Biochemist: The target is 1-acyl-sn-glycerol-3-phosphate acyltransferase from Eubacteriales: MAKKSRGLSWWYFLAKYVMLFFFKILHPYRIVGRENMPLSGRTLICSNHVTLGDPIYLGCAIPGRQLHYMAKAELFKNKLIGGFLKSLGAFPIARGTGGAEGIQTAIRLLEDEEVVCMFPEGTRSKTGEPLNPKTGIAMLAYKTQCTIVPVAIIGEGGMPPKVFKRMVINIGKPIPFDSLGLTEESNMLYRRVSREVFERVKALRAESLDIIENRWKRV

The starting design is a 64-residue minibinder: SLFTIKQLEKVRKFLKKVAAALRKEIKETDDGDPENREEYEELLPLVLFTIPVIAIIIEAKKNQ

Here is the predicted structure of the unmutated complex.
Amino acid sequence: MAKKSRGLSWWYFLAKYVMLFFFKILHPYRIVGRENMPLSGRTLICSNHVTLGDPIYLGCAIPGRQLHYMAKAELFKNKLIGGFLKSLGAFPIARGTGGAEGIQTAIRLLEDEEVVCMFPEGTRSKTGEPLNPKTGIAMLAYKTQCTIVPVAIIGEGGMPPKVFKRMVINIGKPIPFDSLGLTEESNMLYRRVSREVFERVKALRAESLDIIENRWKRV
Amino acid sequence: SLFTIKQLEKVRKFLKKVAAALRKEIKETDDGDPENREEYEELLPLVLFTIPVIAIIIEAKKNQ
């Protein structure tokens, strides 16, 4: 059954609408491949991570579905700050449990046919150059049999996006679970699949840099 | 558009409260963890930037 995301907050769409208005004013930007985003189903977005604002950029770029992100549980202790983060799709991950509760929340969201966003590098790239991926993306895909959507975020010169500078958000083709070769719970398979998925992210990044530098007017 | 002036004013007031809460957390760093303060310091400009743009949208809607 195709399931529209339930539990969408009108606050999320209000925030998204306001941020789209600012995004258009503050950045010369291009969003490529919007049509690749699945309209329904268990969806795991895999993106490179270059700024703290990457969740906002992804939320603005992707139509029709609320995106969910992990954030440090400490940020949620103040109810106003926590409410703001929740309105943007964030959910808490406890530092002391090694992330186990956050992973279970991500699994539940994916099982509910929601969208979870992960940054497999585990940290922001200060230079814009891609880092090495961690295996969490493959483990979530194995446990939930979700579709993976690779996305790249890049700014001018391959740097993190800056205000008033060009940026591209490039949404790649969905990768169905059955095409991943995730047949068993194996660290070797998780590493291989995570690297293969992230290679797609890197390819999208390279394409996007070409758009910024050579093809901005044509796209 | 999809949002009324009253809805936008409610969001603006909420964001002002969020900004005040962020300023308080930055000053009072609850465990001395510089990573938590840094994240609050990165969130604050995003919230502060949004507030005047909502005000501009409200004024534009009043002139329709």

Where does it sit?

Structural biologist: Its two helices lie across a largely hydrophobic surface, including target Trp10, Phe22, Leu80, Ile81 and Phe84, with charged Lys72 and Arg124 alongside. The structures are computed and the binding effects estimated from them, with neither tested experimentally.

Biochemist: What does the first trial, p.Asn36Leu, do?

Structural biologist: Binder Asn36, in the second helix, only grazes target Lys72 and Glu74. The swap is predicted to strengthen binding and enters the parent sequence, the best design so far, on which each trial builds. Leucine rests against target Glu74 and Leu75, probably burying more nonpolar surface. Binder Asp33 also gains a salt bridge to target Arg95.

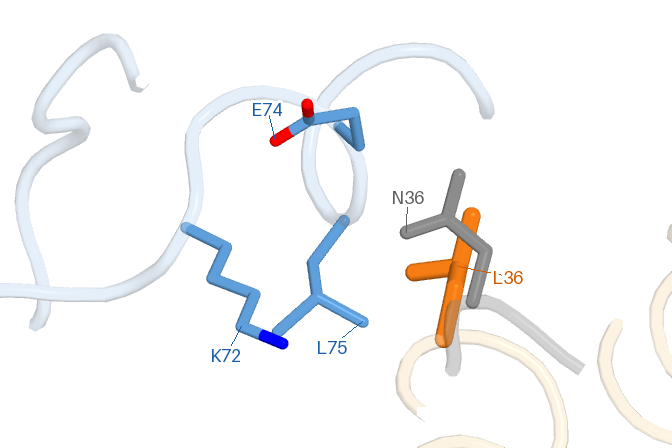
Binder p.Asn36Leu, with the old side chain gray, the new one orange, and target Lys72, Glu74 and Leu75 blue. Only one of the repeated predictions is pictured each time, with dashes for its possible hydrogen bonds; a bond that most other predictions lack is treated as absent in the text.

Biochemist: And p.Glu25Asp, in the first helix?

Structural biologist: Binder Glu25 hydrogen-bonds to target Asn78 and leans on Ile81. Shortening it is predicted to weaken binding greatly. Aspartate keeps the charge but hardly reaches either partner, and may leave a carboxylate poorly compensated beside a hydrophobic surface.

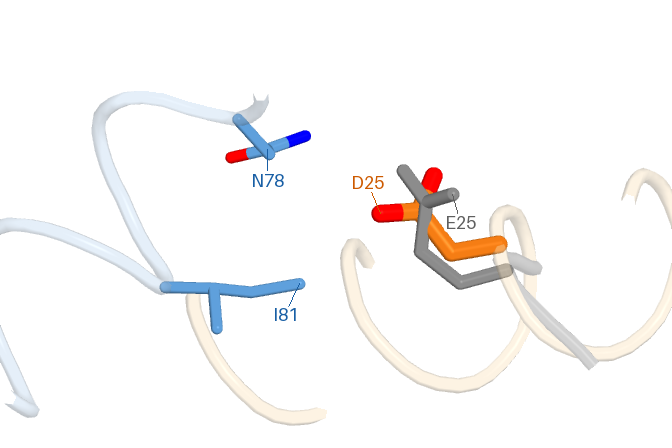
Binder p.Glu25Asp beside target Asn78 and Ile81.

Biochemist: How does p.Lys17Trp fare?

Structural biologist: Binder Lys17, also in the first helix, lies against target Leu80. The prediction is weaker binding, so lysine stays. Tryptophan meets the same leucine and finds no new partner; the contacts alone don't explain the loss.

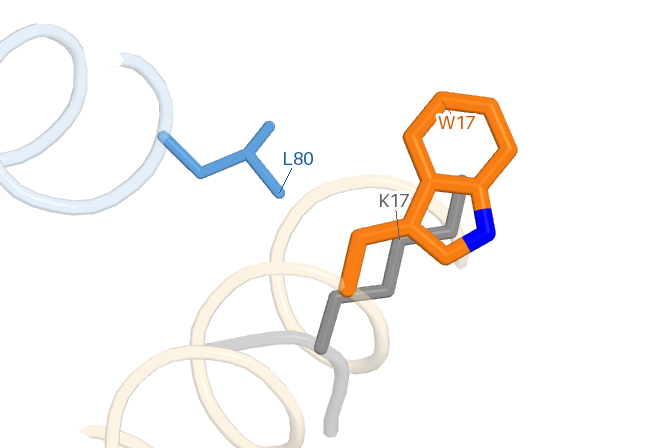
Binder p.Lys17Trp beside target Leu80.

Biochemist: What about p.Ala21Met, one turn along?

Structural biologist: Binder Ala21 nestles against target Leu80 and Ile81. Methionine is predicted to weaken binding sharply. It keeps Ile81 but trades Leu80 for Asn78, and the bridge from binder Asp33 to target Arg95 disappears. The space may suit only a small side chain.

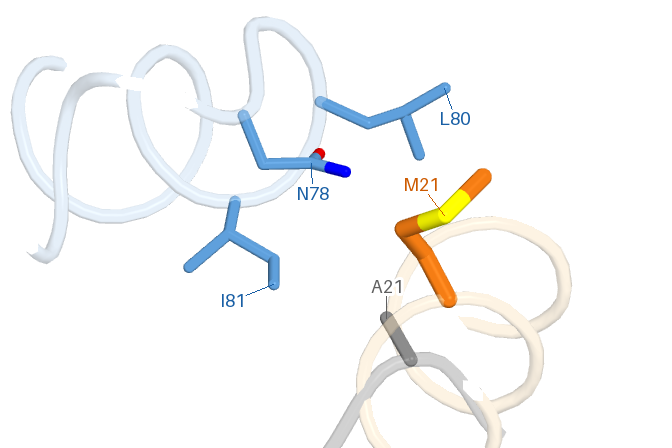
Binder p.Ala21Met with target Asn78, Leu80 and Ile81.

Biochemist: What happens with p.Glu35Met?

Structural biologist: Binder Glu35, in the second helix, forms a salt bridge with target Lys72. This swap is expected to weaken binding. Methionine merely brushes the lysine, and binder Asp33 again loses target Arg95. The missing charge pairs are the likely cost.

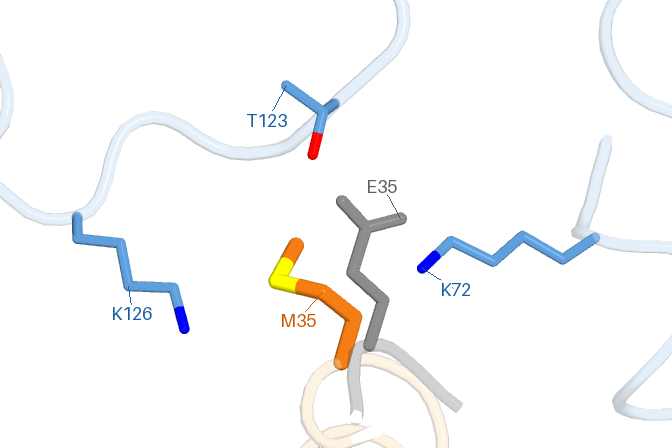
Binder p.Glu35Met with target Lys72, Thr123 and Lys126.

Biochemist: And at Asp33 itself, p.Asp33Glu?

Structural biologist: In the parent sequence, this loop residue pairs with target Arg95. Predicted binding is essentially unchanged, and aspartate stays. Glutamate makes only glancing contact with the arginine, which suggests that this bridge contributes little and is unlikely to explain the previous two losses.

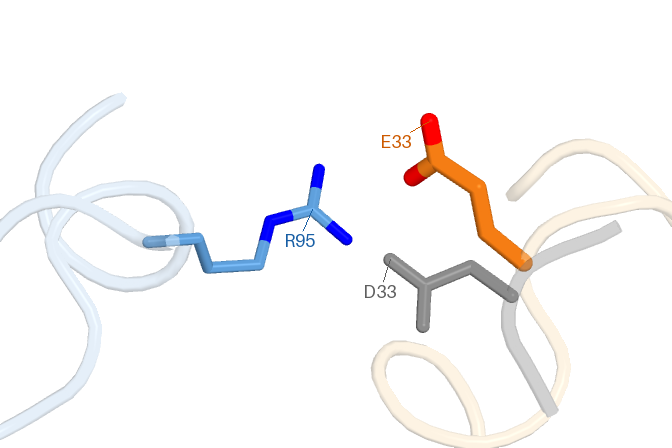
Binder p.Asp33Glu beside target Arg95.

Biochemist: What does p.Val18Ala do?

Structural biologist: Binder Val18, in the first helix, presses on target Phe84. Trimming it is predicted to weaken binding. Alanine touches target Leu80 instead. Binder Phe14 and Ile54 pick up target Gly83 and Leu14 respectively, while binder Glu25 loses its hydrogen bond. The new contacts apparently fail to repay those lost.

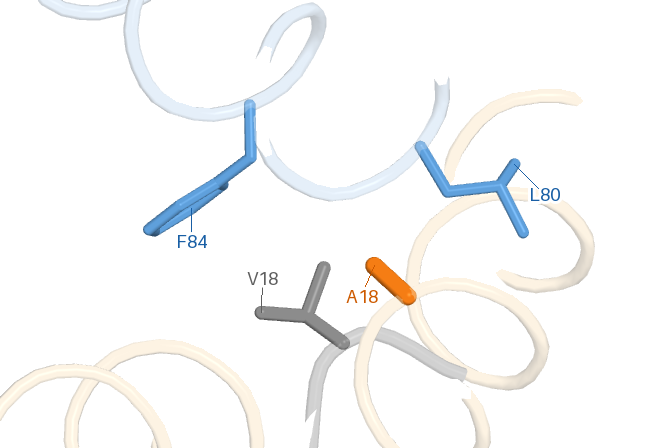
Binder p.Val18Ala with target Leu80 and Phe84.

Biochemist: And p.Val18Tyr at the same position?

Structural biologist: The trial again starts from valine against target Phe84. Tyrosine is predicted to weaken binding severely. The binder cannot be placed reliably, so its contacts are unknown. The ring may simply not fit; together with alanine, this points to a medium-sized hydrophobic residue here.

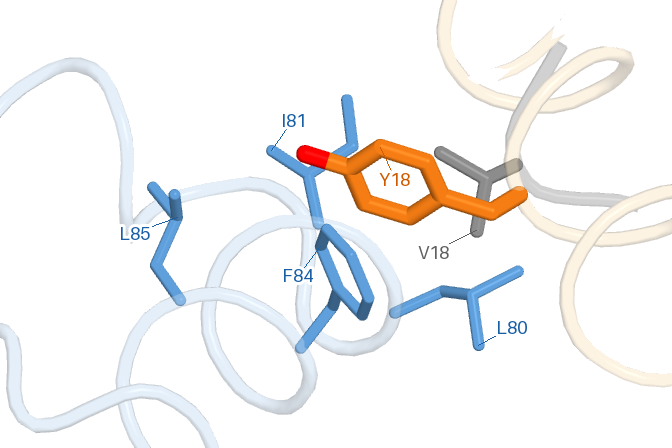
Binder p.Val18Tyr with target Leu80, Ile81, Phe84 and Leu85.

Biochemist: How about p.Ile57Phe?

Structural biologist: Binder Ile57, late in the second helix, just skims target Phe21. Modelled binding stays about level, so the swap is not kept. Phenylalanine does settle against target Val18 and Phe21, but the contacts don't reveal why that brings no benefit.

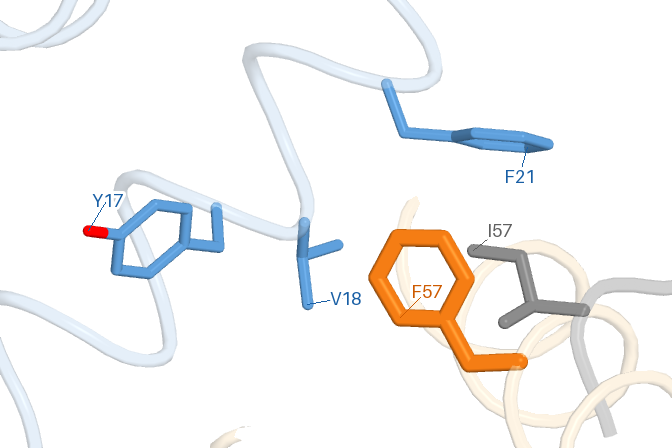
Binder p.Ile57Phe with target Tyr17, Val18 and Phe21.

Biochemist: What comes of p.Thr50Asn?

Structural biologist: Binder Thr50, on the same helix, lightly touches target Val18, Met19 and Phe22. No real change in binding is predicted, and threonine remains. Asparagine sits against Met19, so the position seems to tolerate either small polar residue.

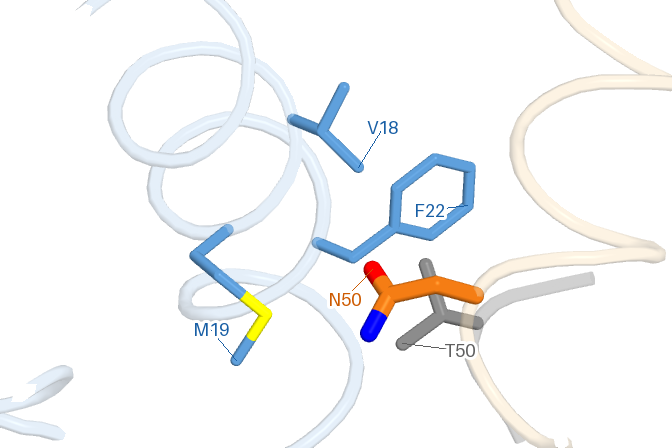
Binder p.Thr50Asn with target Val18, Met19 and Phe22.

Biochemist: And p.Glu42Phe?

Structural biologist: Binder Glu42, in the second helix, contacts target Leu52 and forms a salt bridge with Arg124. The swap is predicted to strengthen binding greatly and joins the parent sequence. Phenylalanine covers target Leu52, Gly53 and Ile56, while binder Glu38 takes over the Arg124 bridge and also meets Leu52. Binder Val11 loses target Leu14. The gain plausibly comes from burying a hydrophobic patch while a neighbor preserves the charge pair.

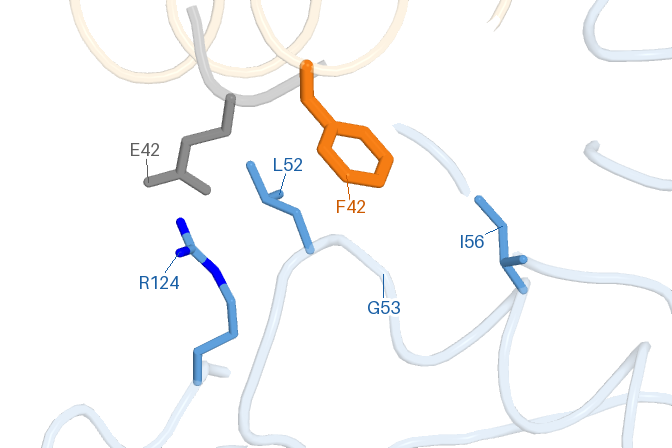
Binder p.Glu42Phe with target Leu52, Gly53, Ile56 and Arg124.

Biochemist: What about p.Lys17Arg?

Structural biologist: Binder Lys17 still rests on target Leu80. Binding is predicted to hold steady, and lysine is retained. Arginine makes the same contact, suggesting that a flexible, positively charged chain suits this spot better than tryptophan's bulky ring.

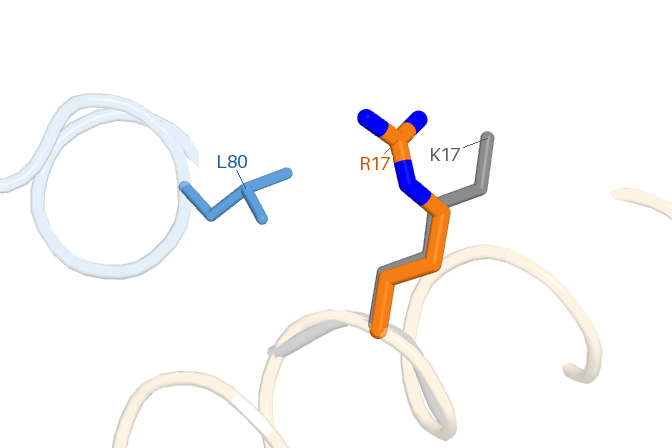
Binder p.Lys17Arg beside target Leu80.

Biochemist: How does p.Glu25Ile fare?

Structural biologist: Binder Glu25 has its hydrogen bond to target Asn78 and its contact with Ile81. The predicted effect on binding is negligible, so glutamate stays. Isoleucine lacks the bond and scarcely meets Ile81, while a close approach of like charges, binder Asp33 and target Glu74, goes away. That relief might offset a loss, or the bond may be dispensable. Aspartate's penalty, in an earlier parent sequence, could thus reflect misplaced charge.

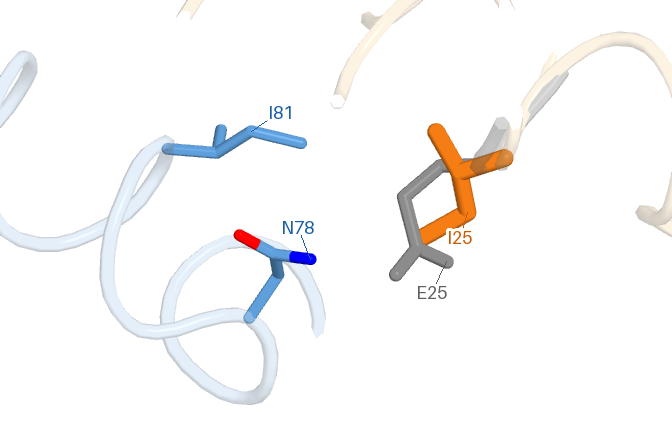
Binder p.Glu25Ile beside target Asn78 and Ile81.

Biochemist: What does p.Phe3Pro do?

Structural biologist: Binder Phe3, in the N-terminal loop, contacts target Trp10, Phe13 and Leu14. Proline is predicted to strengthen binding and is carried forward. It keeps only Trp10, but binder Leu8 now reaches that tryptophan too, and binder Leu46 meets target Met19 and Phe22. A compact, rigid residue may let the helices seat better.

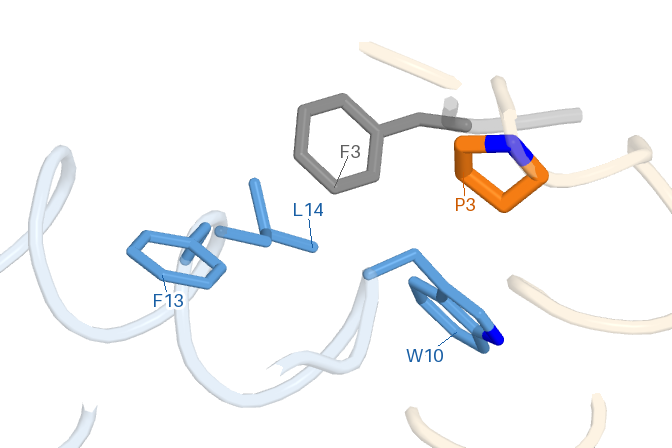
Binder p.Phe3Pro with target Trp10, Phe13 and Leu14.

Biochemist: And p.Phe49Met?

Structural biologist: Binder Phe49, in the second helix, lies across target Val18, Phe21 and Phe22. Computed binding is much the same, leaving the parent sequence as it is. Methionine keeps only Phe22, which binder Leu46 no longer contacts. The binder's aromatic ring seems unnecessary here.

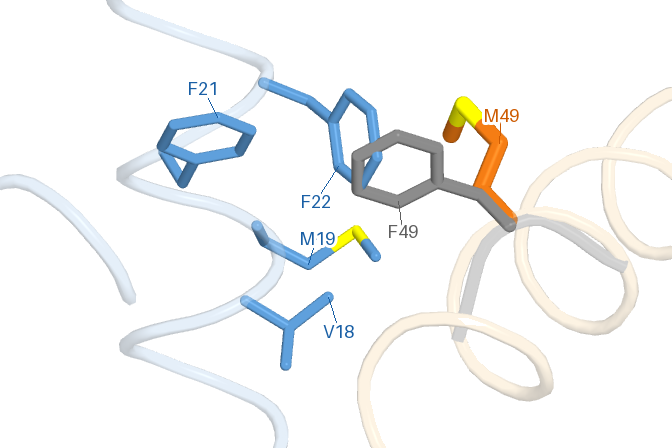
Binder p.Phe49Met with target Val18, Met19, Phe21 and Phe22.

Biochemist: Which design is best overall?

Structural biologist: The one combining p.Asn36Leu, p.Glu42Phe and p.Phe3Pro, predicted to bind far more strongly than the start: SLPTIKQLEKVRKFLKKVAAALRKEIKETDDGDPELREEYEFLLPLVLFTIPVIAIIIEAKKNQ

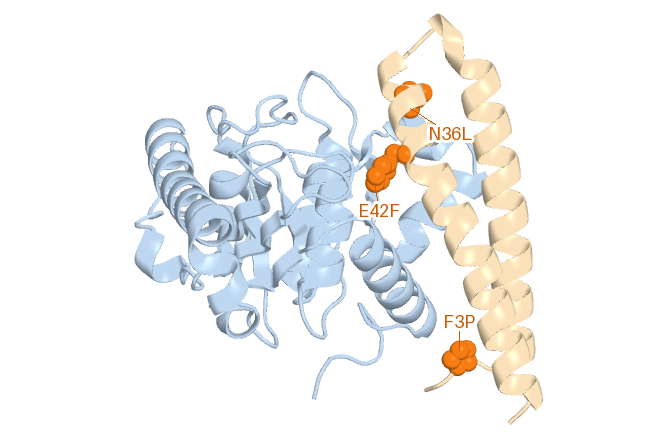
The final complex, with the target pale blue, the binder pale orange and the side chains changed from the start as orange spheres.

Biochemist: So what does this target want from a binder?

Structural biologist: The predictions favor hydrophobic side chains sized to their sites. On the binder's second helix, that means leucine at 36 against target Leu75, and phenylalanine at 42 over target Leu52, Gly53 and Ile56. On the first, they favor medium-sized Val18 and small Ala21 against the target's Leu80, Ile81 and Phe84 patch, with lysine or arginine at binder position 17. Proline at binder position 3 suits the region around target Trp10. Binder Glu35 and Glu38 supply negative charges for target Lys72 and Arg124, though no trial isolates Glu38.

In the binder, the predictions disfavor tryptophan at 17, alanine or tyrosine at 18, methionine at 21 or 35, and aspartate at 25. Positions 33, 49, 50 and 57 appear tolerant of the swaps tried, and extra contact alone does not assure stronger predicted binding.